Side-chain replacements in a minibinder against a PadR family regulator

The target was a PadR family transcriptional regulator from Actinomycetes.

Target sequence: MSDSTTDWPLPWVRAAMGTAVLACLETADLHGYAIAERLGERGFGRPKGGSLYPLLGALEAGGAIEASWVPGERGPGRRTYALTVTGRSQLAAEREGWARLVAALSPQPSREGVVAG

Starting binder sequence: SRLERALDRAGERILALLRRGRWAEAHRVFQAFLRTYPAQRPTLEIYVQDDYADLMPDGDPAALEVVFADDD

All structures and binding effects described here were predicted by a model, and none is an experimental observation.

The first mutant, D8G+D54F, was made from the starting design, which served as the initial baseline. Binder Asp8, in helix 1, had lain against target Lys48 and hydrogen-bonded to the backbone of Gly50. Binder Asp54, in helix 3, had touched target Tyr33, with a hydrogen bond to His31 and a salt bridge to Arg78. The modelled interface held about level, and the baseline was kept. Gly8 only grazed Gly50, while Phe54 rested against His31 and Tyr33. Aromatic packing may have offset the lost polar bonds, or those bonds may have contributed little.

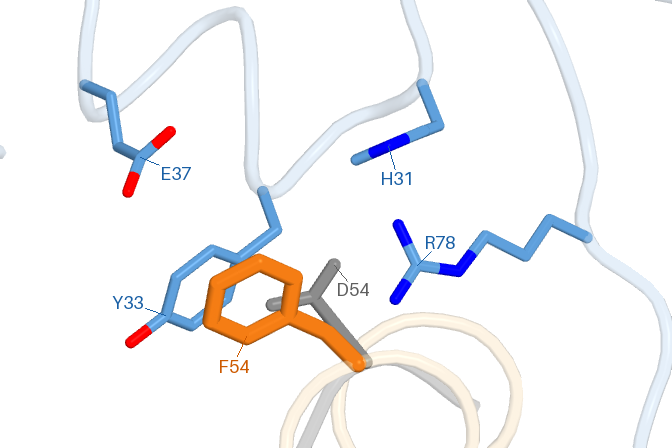
D54F is shown with target His31, Tyr33 and Arg78, the old side chain in gray, the new one in orange and target residues in blue. Throughout, dashed lines are the polar contacts of just the one model drawn; the text counts only contacts that most of the models share.

E4W replaced a helix 1 glutamate that lay against target Gly50 and Ser51. The modelled interface deteriorated sharply. Trp4 kept contact with Gly50 alone, which suggests that a bulky ring was a poor substitute for a flexible acid beside these small residues.

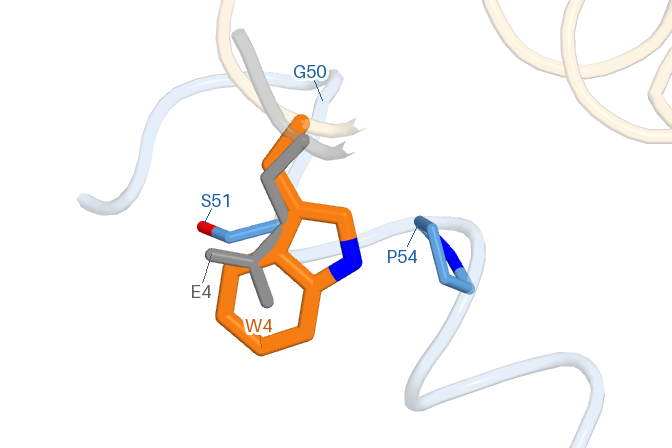
E4W is shown beside target Gly50, Ser51 and Pro54.

L7S+Y52L changed binder Leu7, which covered target Gly50 and Pro54, and binder Tyr52, which leaned on Pro76 in a target loop. By the score, the mutant was comparable to the baseline, and it was not adopted. Ser7 reached only Gly50, and Leu52 had no lasting partner. Binder Asp51 and Ala53 lost hydrogen bonds, but binder Asp50 gained a salt bridge and a backbone hydrogen bond to target Arg78, perhaps compensating.

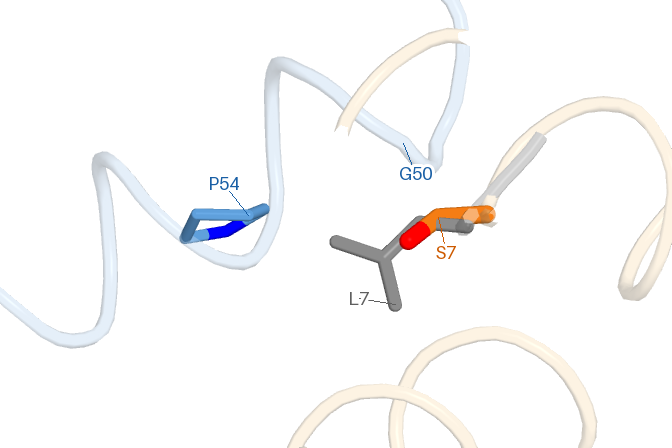
L7S is shown with target Gly50 and Pro54.

A53G removed a methyl group from helix 3, where Ala53 had nestled against target Pro76 and Arg78 and hydrogen-bonded to the latter through its backbone. The model judged this mutant less likely to bind. Gly53 merely brushed the target, and binder Gln49 lost its hydrogen bond to the backbone of target Gly77. The methyl probably filled a small space, and glycine may also have loosened the helix.

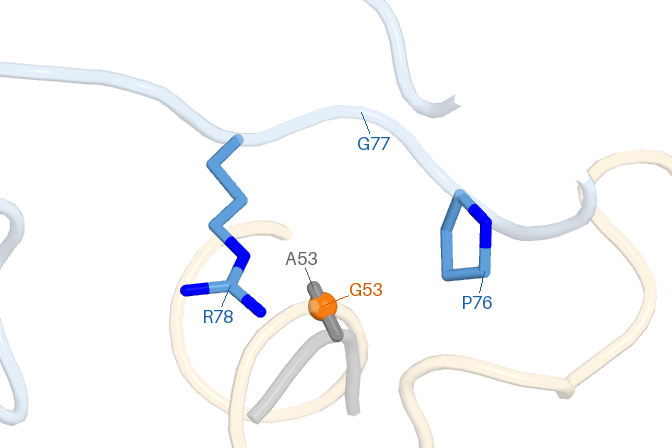
A53G is shown next to target Pro76, Gly77 and Arg78.

In helix 4, P61Y replaced a proline that touched target Gly75 and Pro76. The modelled interface was about as good as before, so the baseline stood. Tyr61 met only Pro76, which lost its contacts with binder Tyr52 and Ala53, while binder Asp50 took over from Ala53 in bonding to target Arg78. This looked like an exchange of contacts with no net benefit.

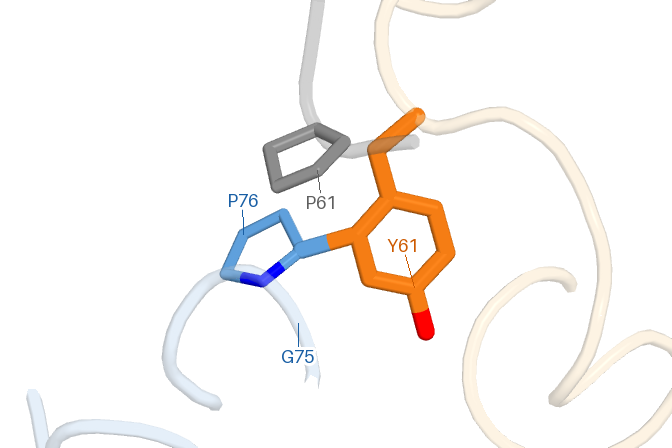
P61Y is shown with target Gly75 and Pro76.

D50M altered a helix 3 aspartate that hydrogen-bonded to the backbone of target Gly32 and Tyr33, and also to target Tyr53. The result was inferior by the score. Met50 lay against target His31, Tyr53 and Arg79 without any of those bonds, and binder Gln49 let go of Gly77. Nonpolar contact apparently could not replace a group able to accept several hydrogen bonds.

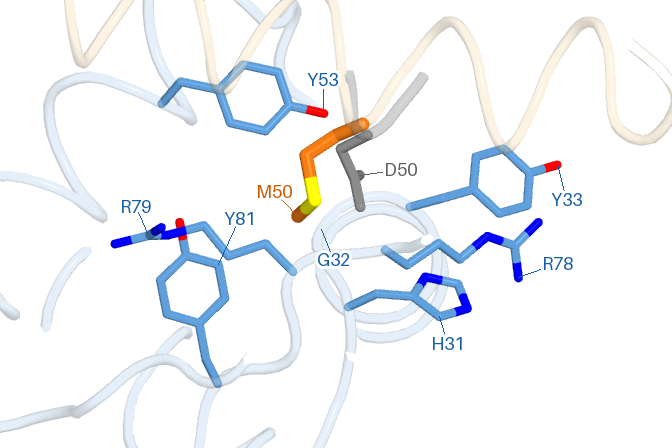
D50M is shown among target His31, Gly32, Tyr33, Tyr53 and Arg79.

Y47H put a smaller ring in place of binder Tyr47, which sat in helix 3 against target Gly49 and Tyr53. The modelled interface deteriorated. His47 touched the same two residues, so the contacts alone did not explain the decline, though a smaller, more polar ring may have covered them less well.

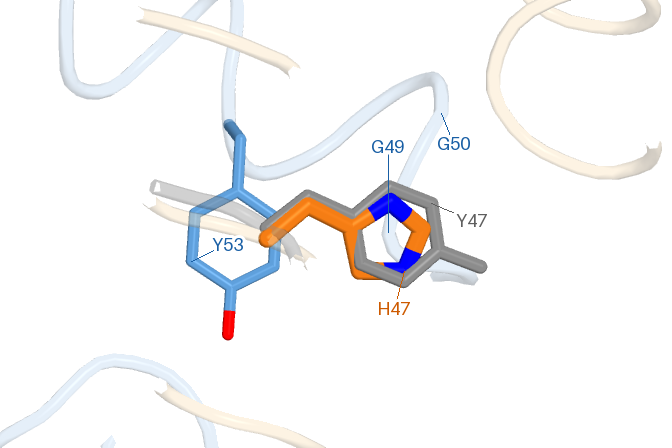
Y47H is shown with target Gly49, Gly50 and Tyr53.

Y47N exchanged the same tyrosine, with its contacts to Gly49 and Tyr53, for a short amide. This mutant was far less likely to bind, by the model. It could not be placed on the target reliably, leaving no new contacts to interpret. Together with the histidine result, it suggested a need for a broad packing surface here.

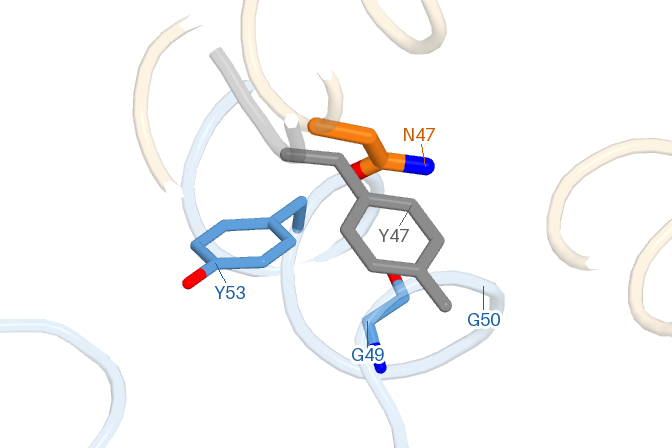
Y47N is shown with target Gly49, Gly50 and Tyr53.

W23R changed a tryptophan in binder helix 2 that had no persistent contact with the target. The modelled interface improved, and this mutant became the baseline. Arg23 made no stable contact either, although a salt bridge appeared between binder Glu4 and target Arg14. The benefit was presumably indirect, perhaps a small shift in how the helices sat, and the contacts did not establish its cause.

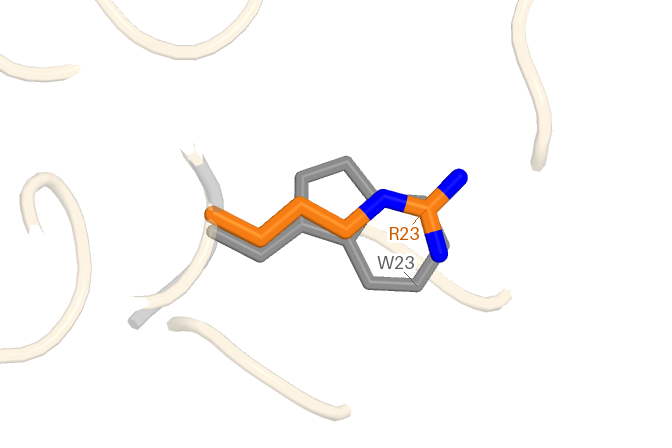
W23R is shown with no target residue near enough to be drawn.

With Arg23 carried forward, A53T enlarged the binder alanine that rested on target Pro76 and Arg78. By the score, it was inferior to the new baseline. Thr53 retained both neighbors and hydrogen-bonded to the backbone of target Gly77, but the backbone bond to Arg78 was gone. Glycine and threonine both favor helices less than alanine does, so helix stability as well as fit could account for the two results.

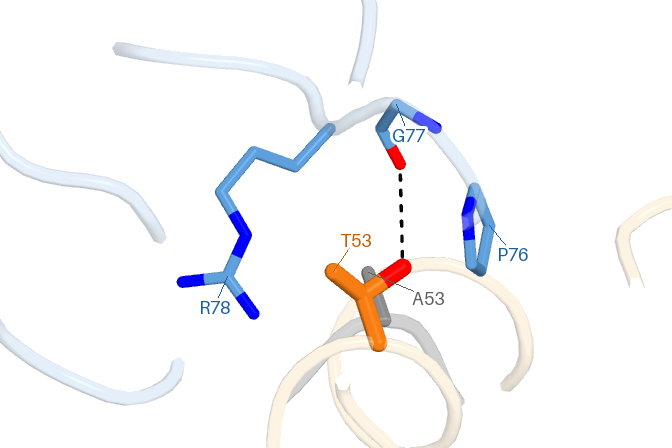
A53T is shown beside target Pro76, Gly77 and Arg78.

Q49M+D50T changed adjacent binder residues. Gln49 had touched target Trp69 and bonded to the Gly77 backbone, while Asp50 had bonded to target Gly32, Tyr33 and Tyr53. A large deterioration of the modelled interface followed. Met49 still met Trp69 and Thr50 still met Tyr53, but neither formed a hydrogen bond. Binder Ala53 also parted from Arg78, and the Glu4 salt bridge disappeared. Losing the polar anchors was the likely cause, though the share of each replacement was unresolved.

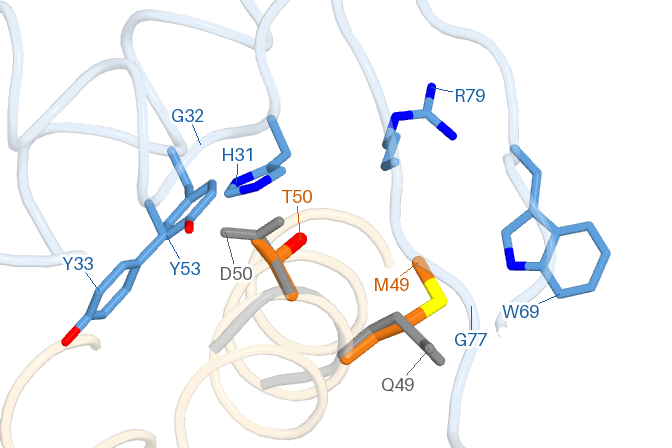
Q49M+D50T is shown with target Gly32, Tyr33, Tyr53, Trp69 and Gly77.

I46V+Q49I shortened binder Ile46, which pressed against target Tyr53 and Arg79, and again replaced the glutamine that reached Trp69 and Gly77. Binding became less likely, according to the model. Val46 and Ile49 kept the same packing partners, but the hydrogen bond to Gly77 was lost. That loss, the smaller side chain at position 46, or both could have been responsible.

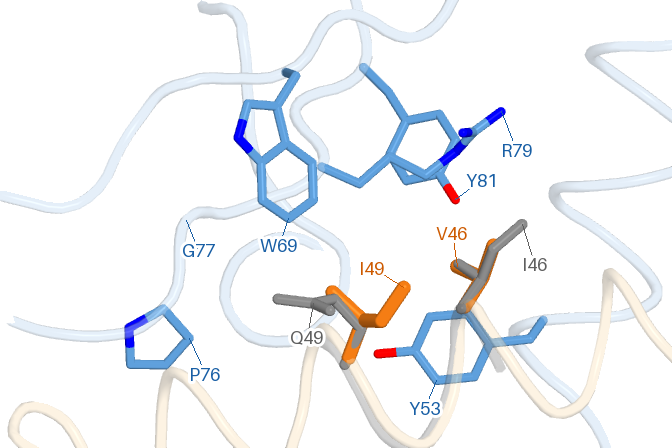
I46V+Q49I is shown with target Tyr53, Trp69, Gly77 and Arg79.

Y47M substituted a flexible nonpolar chain for the binder ring lying on target Gly49 and Tyr53. The mutant scored as inferior to the baseline. Met47 kept both partners, and binder Asp50 gained a salt bridge to Arg78, but binder Asp51 and Ala53 lost hydrogen bonds and binder Leu55 left target Tyr33. With histidine, asparagine and methionine all falling short, the full tyrosine side chain seemed to help seat helix 3.

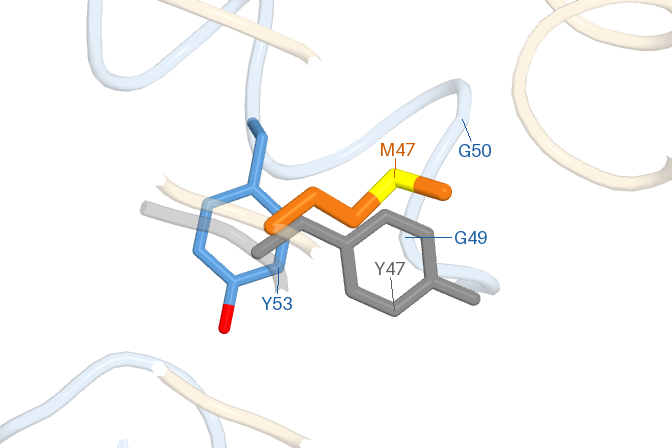
Y47M is shown near target Gly49, Gly50 and Tyr53.

L7K introduced a positive charge where binder Leu7 had covered target Gly50 and Pro54. The model rated binding much less likely. Lys7 touched only Gly50, and binder Glu4 lost its salt bridge to target Arg14. Serine had also given up Pro54 with no net penalty, albeit in a double mutant on an earlier baseline. The lysine's charge or length, on a target surface that includes Arg14 and Lys48, was therefore a likelier explanation than lost packing alone.

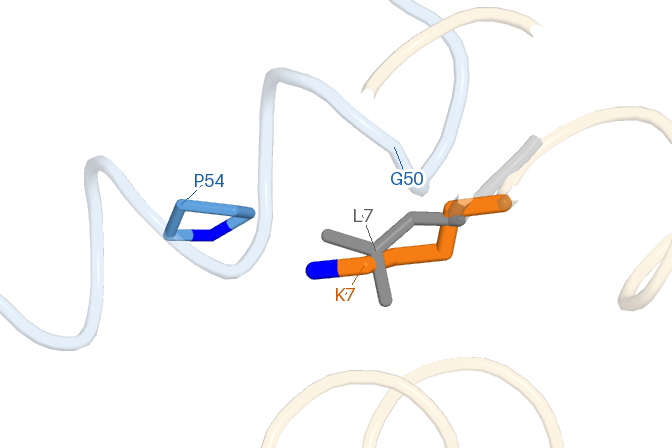
L7K is shown with target Gly50 and Pro54.

I46T placed a smaller, polar residue where binder Ile46 met target Tyr53 and Arg79. It proved far inferior by the score. Thr46 touched the same pair, yet binder Glu12, Gln49 and Tyr52 lost their respective links to target Lys48, Gly77 and Pro76. The nonpolar bulk of isoleucine may have held the binder in an orientation that supported those contacts, a reading compatible with the earlier valine mutant.

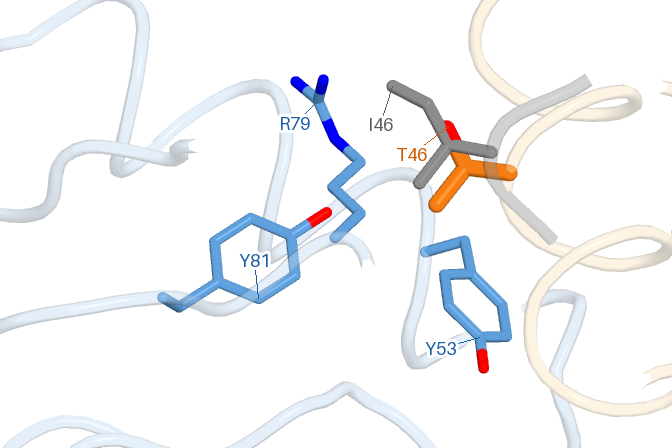
I46T is shown with target Tyr53, Arg79 and Tyr81.

T43I+D54A combined two replacements in helix 3. Thr43 had rested on target Tyr53 and Pro54, while Asp54 had touched target Tyr33 and formed a salt bridge with Arg78. The pair was superior by the score, and both joined Arg23 in the baseline. Ile43 kept the threonine's partners, and Ala54 kept Tyr33 without the salt bridge. The Glu4 salt bridge and the Ala53 backbone bond were also lost. Isoleucine plausibly suited the nonpolar tyrosine and proline rings better, but neither replacement was tested alone, so neither could be credited.

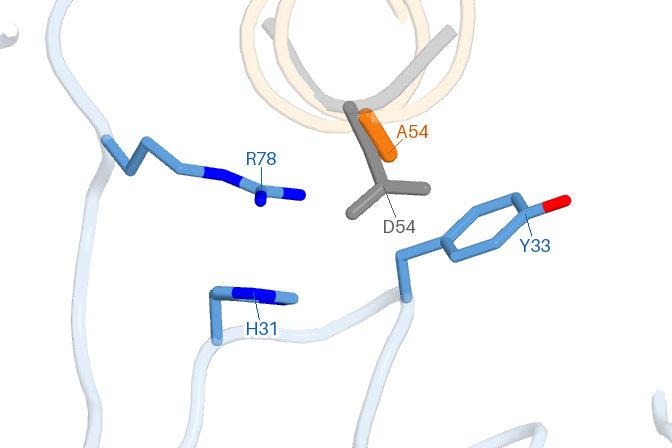
D54A is shown with target His31, Tyr33 and Arg78.

D50N removed the charge from binder Asp50, which in this baseline had a salt bridge to target Arg78 as well as its bonds to Gly32, Tyr33 and Tyr53. The predicted likelihood of binding hardly moved, and aspartate was retained. Asn50 kept the hydrogen bond to the Gly32 backbone and lay against target Tyr53 and Arg79. Since methionine and threonine had both lost that bond, reaching the target backbone may have mattered more than carrying a charge.

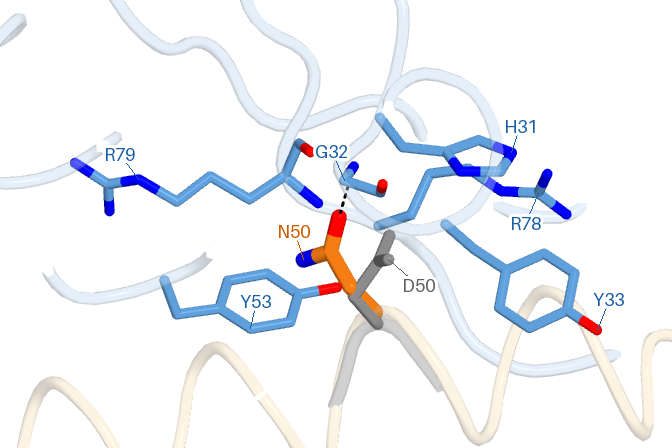
D50N is shown among target Gly32, Tyr33, Tyr53, Arg78 and Arg79.

D51Q lengthened and neutralized binder Asp51, a helix 3 residue that touched target Tyr33 and hydrogen-bonded to Tyr53. The modelled interface improved, and the replacement was kept. Gln51 preserved both interactions and added packing against Tyr53. In helix 1, Glu4 regained its salt bridge to target Arg14, and Asp8 gained a hydrogen bond to the backbone of target Gly49. The longer amide probably fitted the two tyrosines better while sparing the cost of partly burying a charge.

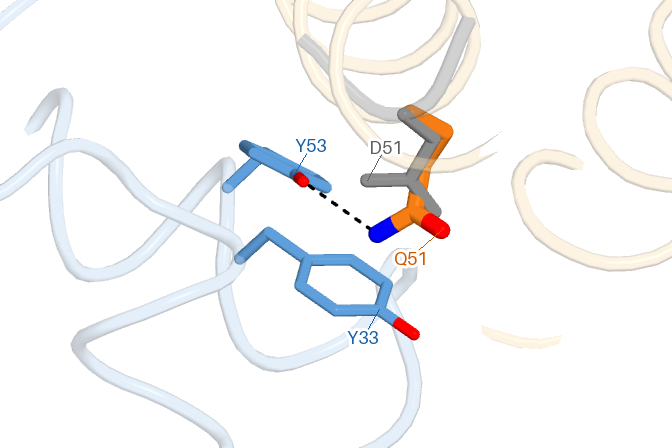
D51Q is shown with target Tyr33 and Tyr53.

The best design overall was W23R+T43I+D51Q+D54A. By the model, it was far more likely to bind than the starting design, and its interface was predicted with confidence.

Final binder sequence: SRLERALDRAGERILALLRRGRRAEAHRVFQAFLRTYPAQRPILEIYVQDQYAALMPDGDPAALEVVFADDD

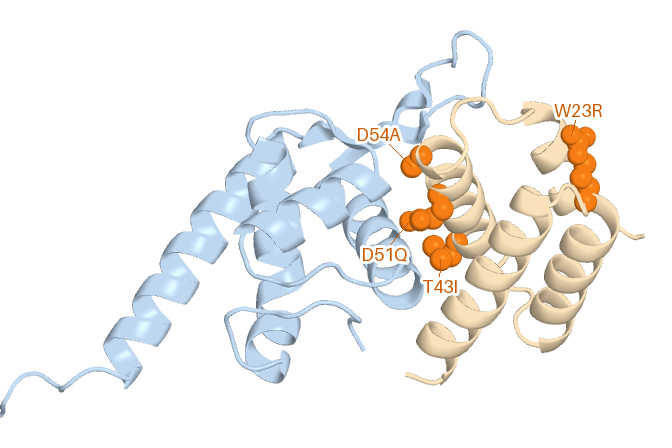
The final complex is shown with the target in pale blue, the binder in pale orange and the side chains of W23R+T43I+D51Q+D54A as orange spheres.

The predictions favored a binder whose helix 3 met target Tyr53 with substantial nonpolar side chains: isoleucine at 46, tyrosine at 47, and isoleucine at 43, the last tested only alongside alanine at 54. Beside these they favored hydrogen-bonding groups, with aspartate or asparagine at 50 for the target Gly32 backbone and glutamine at 51 for target Tyr33 and Tyr53. Glutamine at 49 also appeared useful, although it was replaced only in double mutants. Alanine suited position 53, next to target Pro76 and Arg78. In helix 1 the preferred design kept Glu4 and Leu7 over target Gly50, and away from the interface Arg23 was preferred to tryptophan. Binder positions 8, 52, 54 and 61 tolerated the replacements tried, most of them in pairs. The predictions argued against tryptophan at 4, lysine at 7, smaller side chains at 46 or 47, glycine or threonine at 53, and residues at 50 that gave up hydrogen bonding to the target backbone.